# Reading side-chain swaps in a minibinder for an HTH hxlR-type protein

The target is an HTH hxlR-type domain-containing protein from Cuniculiplasma.

Target sequence: MHNGETICITKSEEVLKILGKKYTLLIIGILGNNTEMSFNDIKKSVGCPRSNLLSMRLKEMEYTGIIKRKVMNSRPVSVKYSLTSSGNELRENLIPLFKWIEYNCYANL

Starting binder: SLVEHFQESEAVAFFFEDVLAEHGISAEDVIEGLRKGELSSDAREAMKILREMHEEDLEAEEDDEDEELVKREEAKYQRLFELWEKNQ

This is the structural model for those sequences.
């Protein structure tokens, strides 16, 4: 419990599962500041060696409403990913965690 | 049957559409190409590749980054793109 509030673990489980999966937090981090990124840009940025794994993760994040997928009206066809408004709110709540990790650099863990 | 394999390949193409888009290929482009190719050997090979990739993805452990799996996955995509280029 935090601040004396009761958190219902079962209702939080689906969101926590996605957040706990490899690459999810990194993807949220790199898509900040209204960034739109292609599939390969994301793959390189997070260091994922498997195209199918990244594709599945992005679909899961899209399904939960964290990211949105936009098909560009250009030829050849292209796709860009960005955070939804909910995803941006989530990212804002994660910033203290990112800063805590950066400050500690695993030295205190 | 071939009709069933064709329908399965169409559904599988959407599963991989993000990777296809990096090569300028939509899932709809793949579906149209398979339909136009009908019983061609290239269309049948493409359908086999799509099905194999999907089956391997279902069998892989989540977050599996085994070097052999990575190589097989990349090789299948490379062959699929070669077939696409050949049939333009």
């Amino acid at each position: 419990m935090h601040n004396g509030e009761t958190i219902c673990i079962t209702k939080s489980e689906e969101v926590l599962k996605i957040l706990g999966k490899k690459y999810t937090l990194l993807i949220i981090g790199i898509l900040g500041n209204n960034t739109e990124m292609s599939f390969n840009d994301i793959k390189k940025s997070v260091g994922c060696p498997r195209s199918n794994l990244l594709s599945m993760r992005l679909k899961e994040m899209e399904y939960t409403g964290i990211i949105k997928r936009k098909v560009m009206n250009s030829r050849p066809v292209s796709v860009k990913y960005s955070l939804t408004s909910s995803g941006n709110e989530l990212r804002e709540n994660l910033i203290p965690l990112f800063k805590w990790i950066e400050y500690n650099c695993y030295a205190n863990l | 049957s071939l009709v069933e394999h064709f329908q399965e390949s169409e559904a599988v193409a959407f599963f991989f559409e993000d990777v296809l888009a990096e090569h300028g290929i939509s899932a709809e482009d793949v579906i149209e190409g398979l339909r136009k190719g009908e019983l061609s050997s290239d269309a049948r090979e493409a359908m086999k590749i799509l099905r194999e990739m999907h089956e391997e993805d279902l069998e892989a452990e989540e977050d599996d980054e085994d070097e052999e799996l990575v190589k097989r996955e990349e090789a299948k995509y490379q062959r699929l793109f070669e077939l696409w280029e050949k049939n333009q």

All structures and binding changes here are computed, and none is measured.

## 1. Position 11

With asparagine in place of the binder's Ala11, is predicted binding better, worse or the same? Better. Neither residue holds a steady target contact, and although the binder's loop at 61–64 rearranges its contacts, nothing clearly explains the gain. This mutant becomes the reference, the design that later swaps build on.

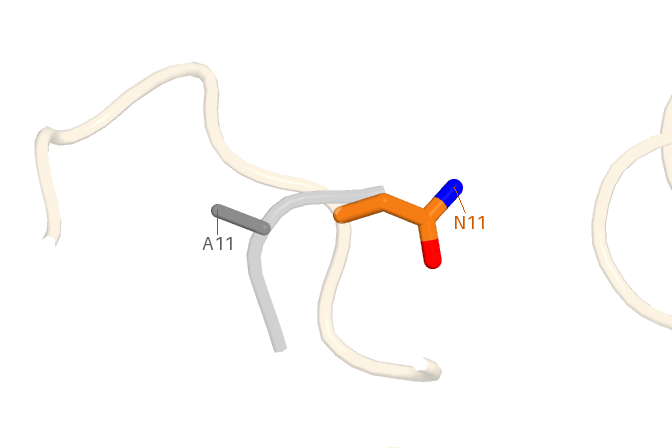
Asparagine in place of Ala11, with the old side chain gray, the new one orange and no target residue (blue in other close-ups) near enough to draw. Throughout, dashed lines are the polar contacts of just the one model drawn; the description keeps to bonds found in a majority of the models.

## 2. Position 14

True or false: tryptophan in place of Phe14 weakens predicted binding. True. Phenylalanine only grazes the target's Lys59, whereas tryptophan lies against its Lys59, Glu62 and Arg69 and hydrogen-bonds to Arg69 and Tyr81. However, the binder's Phe16, Glu17 and Glu22 each lose a contact, suggesting that the swap unsettles the first helix.

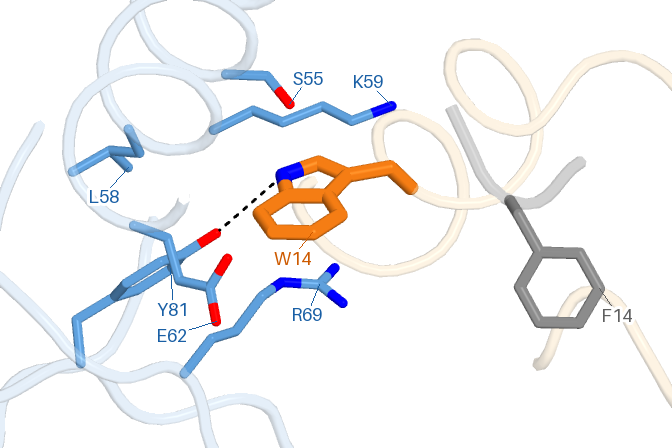
Tryptophan in place of Phe14, old binder overlaid on the new pose, near target Lys59, Glu62, Arg69 and Tyr81.

## 3. Position 64

Does isoleucine in place of Asp64 impair binding? Yes, in the prediction. This loop aspartate forms a salt bridge with the target's Lys22, hydrogen-bonds to Tyr23 and rests against Pro49 and Leu53. Isoleucine makes only a backbone hydrogen bond to Arg50, probably because a hydrocarbon side chain cannot serve those polar partners.

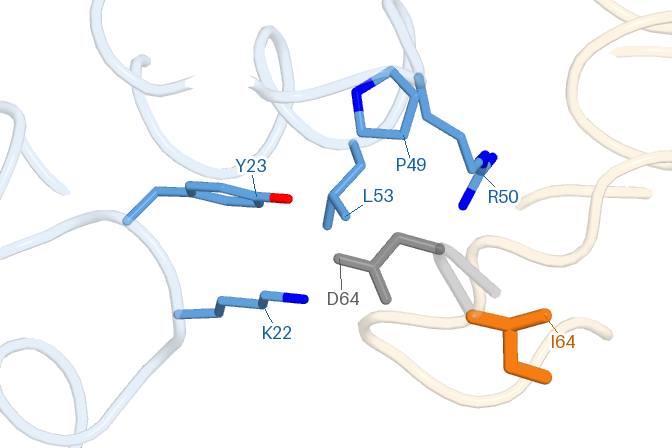
Isoleucine in place of Asp64, with target Lys22, Tyr23, Pro49, Arg50 and Leu53.

## 4. Position 15

How does threonine in place of Phe15 compare with the reference? Predicted binding is about the same. Both residues merely brush the target's Ser55 and Lys59, so the ring seems to contribute little. Phe15 stays.

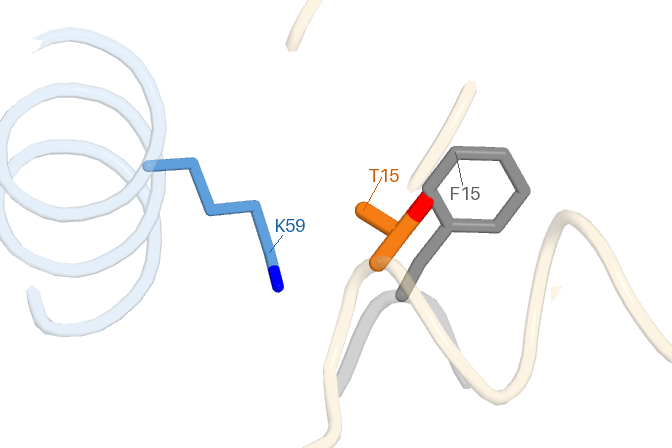
Threonine in place of Phe15, beside target Lys59.

## 5. Position 57

True or false: serine in place of Asp57 makes a weaker binder. True, as modelled. From the third helix, either residue touches the target's Asn52, but only aspartate forms a salt bridge with Arg50. Losing that charge pair, and two salt bridges elsewhere, probably accounts for the decline.

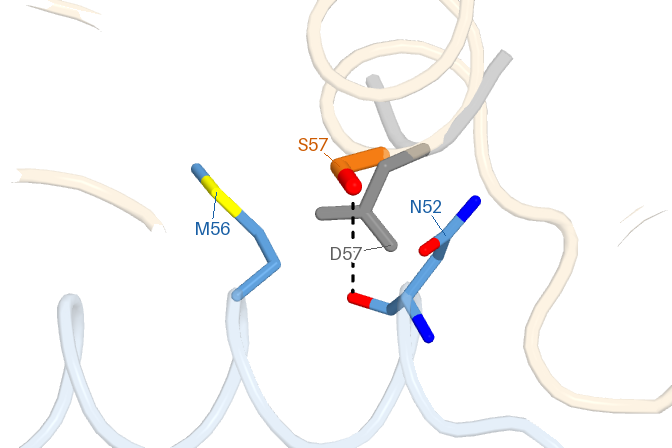
Serine in place of Asp57, old binder overlaid on the new pose, with target Asn52 and Met56.

## 6. Positions 70 and 73

Do isoleucine in place of Val70 and serine in place of Glu73 impair binding? Yes, predicted binding is far worse, and the mutant cannot be placed reliably. In the reference's fourth helix, Val70 sits against the target's Pro49 and Arg50, while Glu73 pairs with Arg50 and hydrogen-bonds to Ser51 and Asn52. Short, neutral serine is unlikely to sustain that network, but neither swap is tested alone.

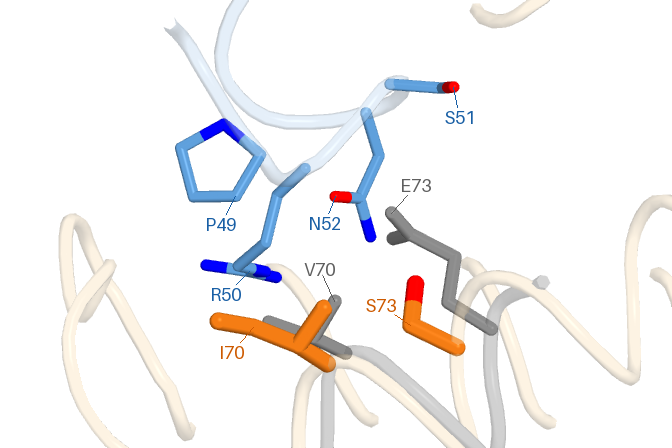
Isoleucine in place of Val70 and serine in place of Glu73, with target Pro49, Arg50, Ser51 and Asn52.

## 7. Positions 24 and 64

Is a mutant with isoleucine in place of Gly24 and leucine in place of Asp64 better, worse or the same? It is predicted to be far worse, with no dependable bound arrangement. Gly24 lies in a loop skimming the target's Pro76 and Val77, where bulk may not fit. Leucine also removes the charge that paired with the target's Lys22. Either swap could be responsible.

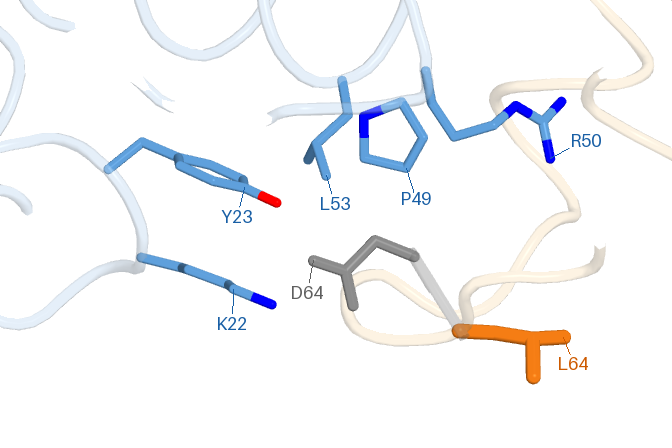
Leucine in place of Asp64, with target Lys22, Tyr23, Pro49, Arg50 and Leu53.

## 8. Position 21

True or false: leucine in place of Ala21 weakens binding. False; predicted binding barely shifts. Leucine extends alanine's contact with the target's Val79 to Val77, while the binder's Glu17 stops leaning on Arg69. The extra hydrophobic contact brings no net benefit, so Ala21 stays.

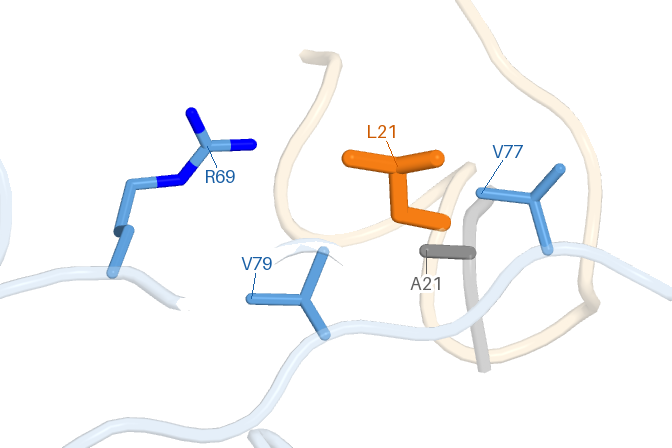
Leucine in place of Ala21, with target Arg69, Val77 and Val79.

## 9. Position 17

Does aspartate in place of Glu17 impair binding? No, it improves predicted binding. Glutamate pairs with the target's Arg69, whereas aspartate forms salt bridges with both Arg69 and Lys59. The shorter side chain apparently holds its charge within reach of both. This mutant becomes the reference.

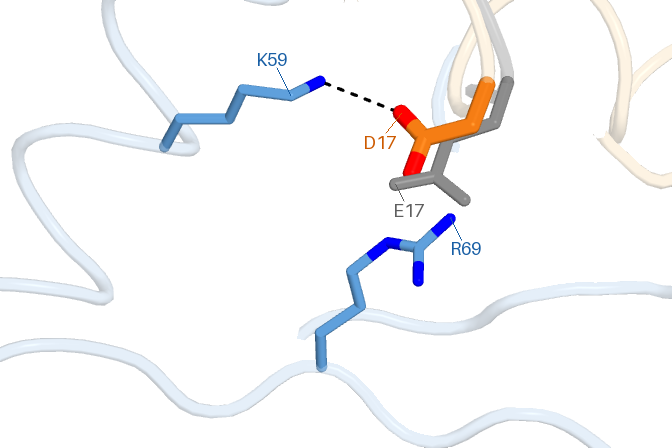
Aspartate in place of Glu17, with target Lys59 and Arg69.

## 10. Position 29

Does lysine in place of Asp29 leave binding better, worse or the same? Far worse, by prediction. Aspartate, on the second helix, forms a salt bridge with the target's Arg75, while lysine finds no steady partner. Reversing the charge plausibly turns attraction into repulsion.

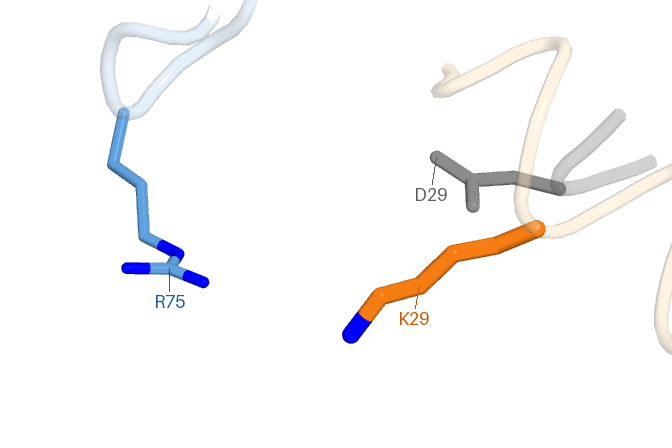
Lysine in place of Asp29, with target Arg75.

## 11. Position 62

True or false: isoleucine in place of the binder's Glu62 weakens binding. True, and the predicted loss is large. This loop glutamate pairs with the target's Lys21, whereas isoleucine has no lasting contact. The salt bridge seems to outweigh any repulsion from the target's nearby Glu60.

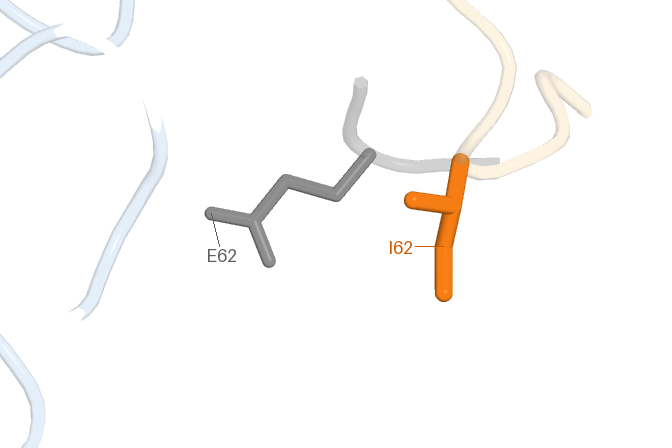
Isoleucine in place of the binder's Glu62, old binder overlaid on the new pose, with no target residue near enough to draw.

## 12. Position 77

Does phenylalanine in place of Tyr77 impair binding? Yes, computed binding weakens. The ring, on the fourth helix, still meets the target's Asn52 and now touches Ser51, but the hydrogen bond to Asn52 disappears. Tyrosine's hydroxyl is probably what this polar site favors.

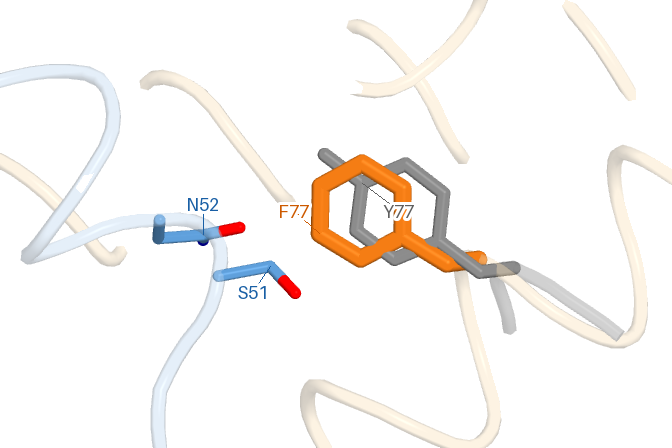
Phenylalanine in place of Tyr77, with target Ser51 and Asn52.

## 13. Position 53

How does valine in place of Met53 compare with the reference? Predicted binding is far worse. Both residues scarcely reach the target's Asn52, so their own contacts do not explain it. Valine's branched side chain suits helices less well and may disturb the third helix, where Asp57 loses its hydrogen bond to Asn52.

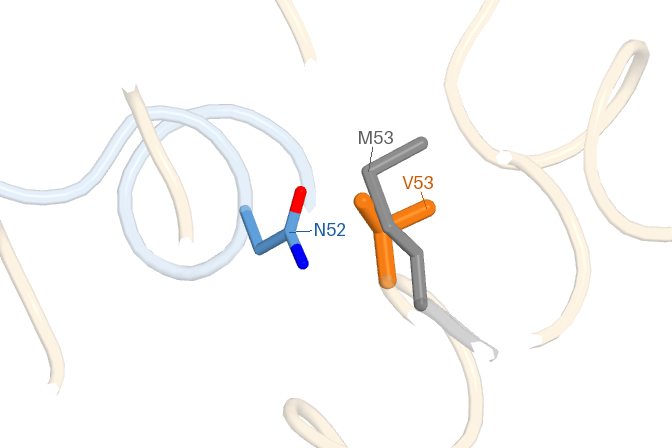
Valine in place of Met53, with target Asn52.

## 14. Position 14

True or false: leucine in place of Phe14 makes a weaker binder. True, in the model. Phenylalanine's slight contact with the target's Lys59 vanishes, and the binder's Asp18 loses its salt bridge to Arg69. Since larger and smaller replacements both fare worse, phenylalanine may help seat the first helix.

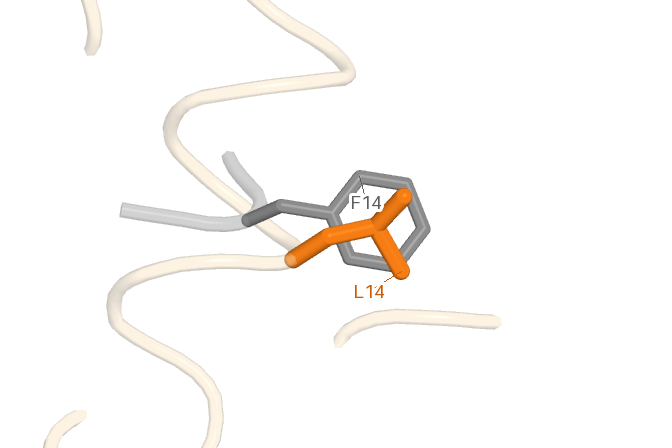
Leucine in place of Phe14, with no target residue near enough to draw.

## 15. Position 10

Does proline in place of Glu10 impair binding? No, predicted binding improves. Neither residue steadily touches the target, and the binder's Asp64 even loses a backbone hydrogen bond to Arg50, so the contacts leave the gain unexplained. Proline often disrupts helices, yet this first-helix mutant becomes the reference.

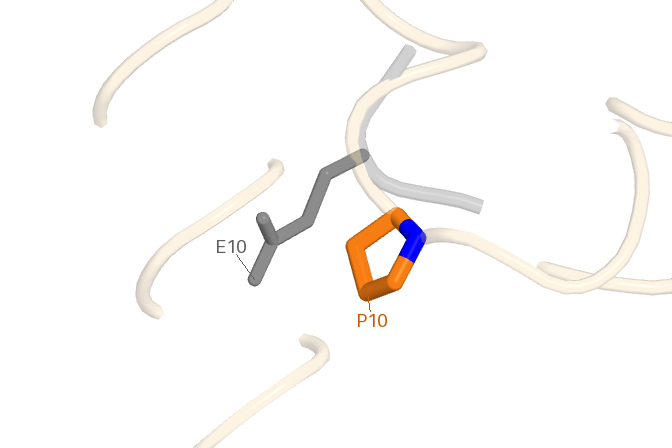
Proline in place of Glu10, with no target residue near enough to draw.

## 16. Position 64

Is glutamate in place of Asp64 better, worse or the same? About the same, as computed. In this reference the aspartate only grazes the target's Arg50 and Leu53, as does glutamate. Together with the hydrophobic swaps, this suggests that charge matters more here than length. Asp64 stays.

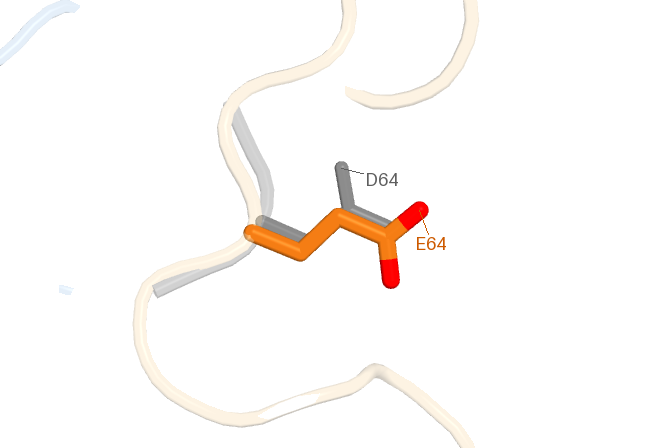
Glutamate in place of Asp64, with no target residue near enough to draw.

## 17. Position 22

True or false: aspartate in place of Glu22 weakens binding. True; predicted binding falls sharply, and no trustworthy complex emerges. Glutamate reaches from the first helix to hydrogen-bond with the backbone of the target's Phe39 and Asn40. Aspartate keeps the charge but is probably one carbon too short.

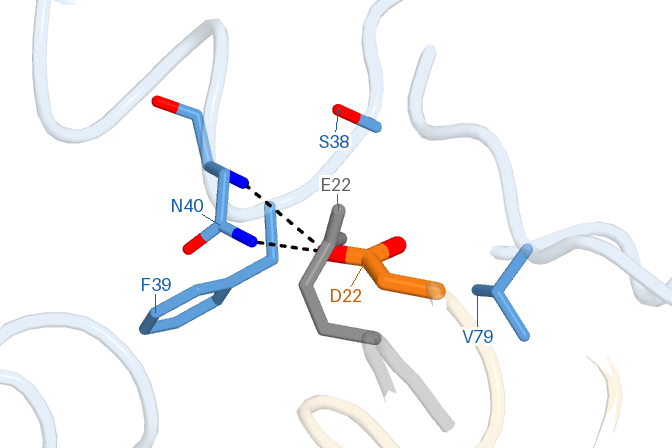
Aspartate in place of Glu22, with target Ser38, Phe39, Asn40 and Val79.

## 18. Positions 19 and 26

Do isoleucine in place of Val19 and alanine in place of Ser26 impair binding? No, they improve predicted binding. Isoleucine keeps valine's contact with the target's Phe39 and adds Ser51. In the following loop, serine hardly meets the target's Val77, while alanine nestles against Arg75. Closer packing may explain the gain, though neither swap can be credited alone. Both join the reference.

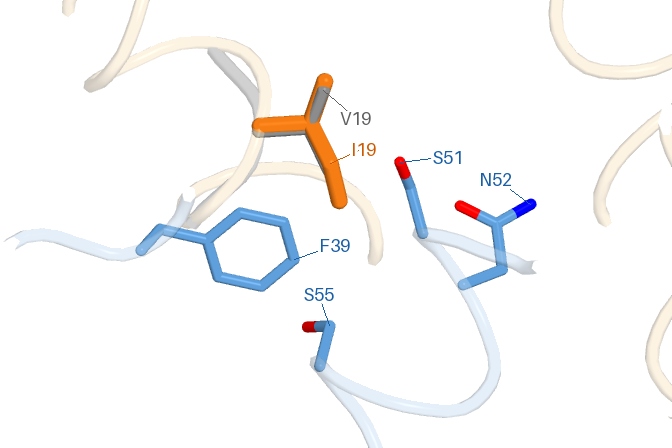
Isoleucine in place of Val19, with target Phe39, Ser51, Asn52 and Ser55.

## 19. Position 25

With threonine in place of Ile25, is binding better, worse or the same? Far worse in the prediction, which yields no convincing placement. Isoleucine only skims the target's Val77, so direct contact explains little. Its hydrophobic bulk may instead support the binder's own loop.

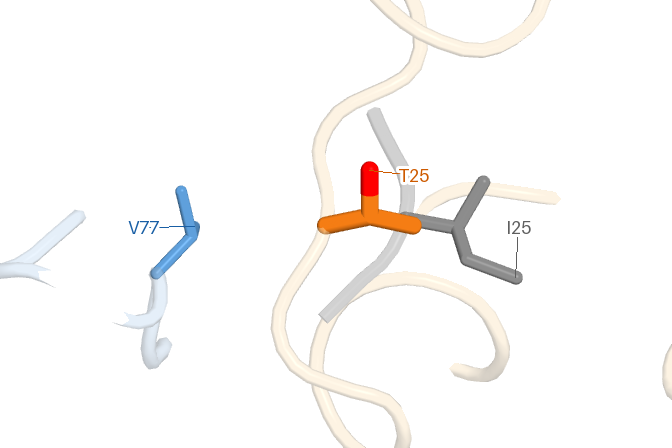
Threonine in place of Ile25, with target Val77.

## What the target wants from a binder

The best design is mutant 18, carrying Pro10, Asn11, Asp17, Ile19 and Ala26. Its interface is confidently modelled, and its predicted binding is far better than the starting binder's.

Final binder: SLVEHFQESPNVAFFFDDILAEHGIAAEDVIEGLRKGELSSDAREAMKILREMHEEDLEAEEDDEDEELVKREEAKYQRLFELWEKNQ

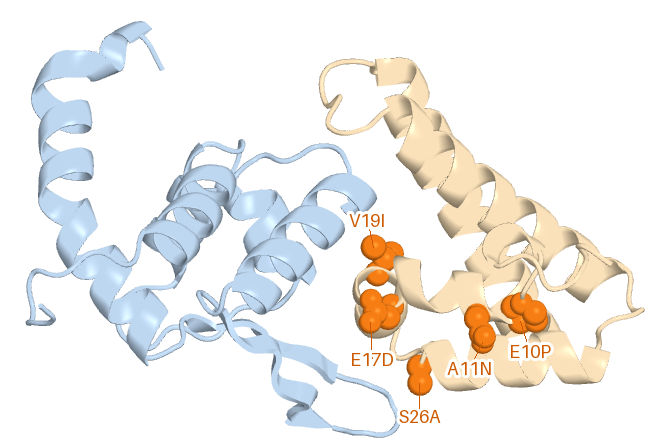
The final complex, with the target pale blue, the binder pale orange and side chains that differ from the start as orange spheres.

Above all, the predictions favor acidic side chains facing the target's basic ones. The binder's Asp17 and Asp18 pair with Lys59 and Arg69, Asp29 with Arg75, Asp57 and Glu73 with Arg50, Glu62 with Lys21 and Arg57, and Asp64 with Lys22. Length can matter: binder position 17 favors aspartate, while 22 favors glutamate for reaching the target's Phe39 and Asn40.

They also favor a hydrogen-bonding tyrosine at binder position 77, facing the target's Asn52. Modest hydrophobic contacts complete the interface: the binder's Ile19 against Phe39, Ala21 against Val77 and Val79, Ala26 against Arg75, and Val70 against Pro49.

The changes to avoid, on these predictions, are neutralizing or reversing the interface acids, shortening Glu22, and replacing Phe14, Ile25 or Met53, which seem to matter despite scant contact with the target.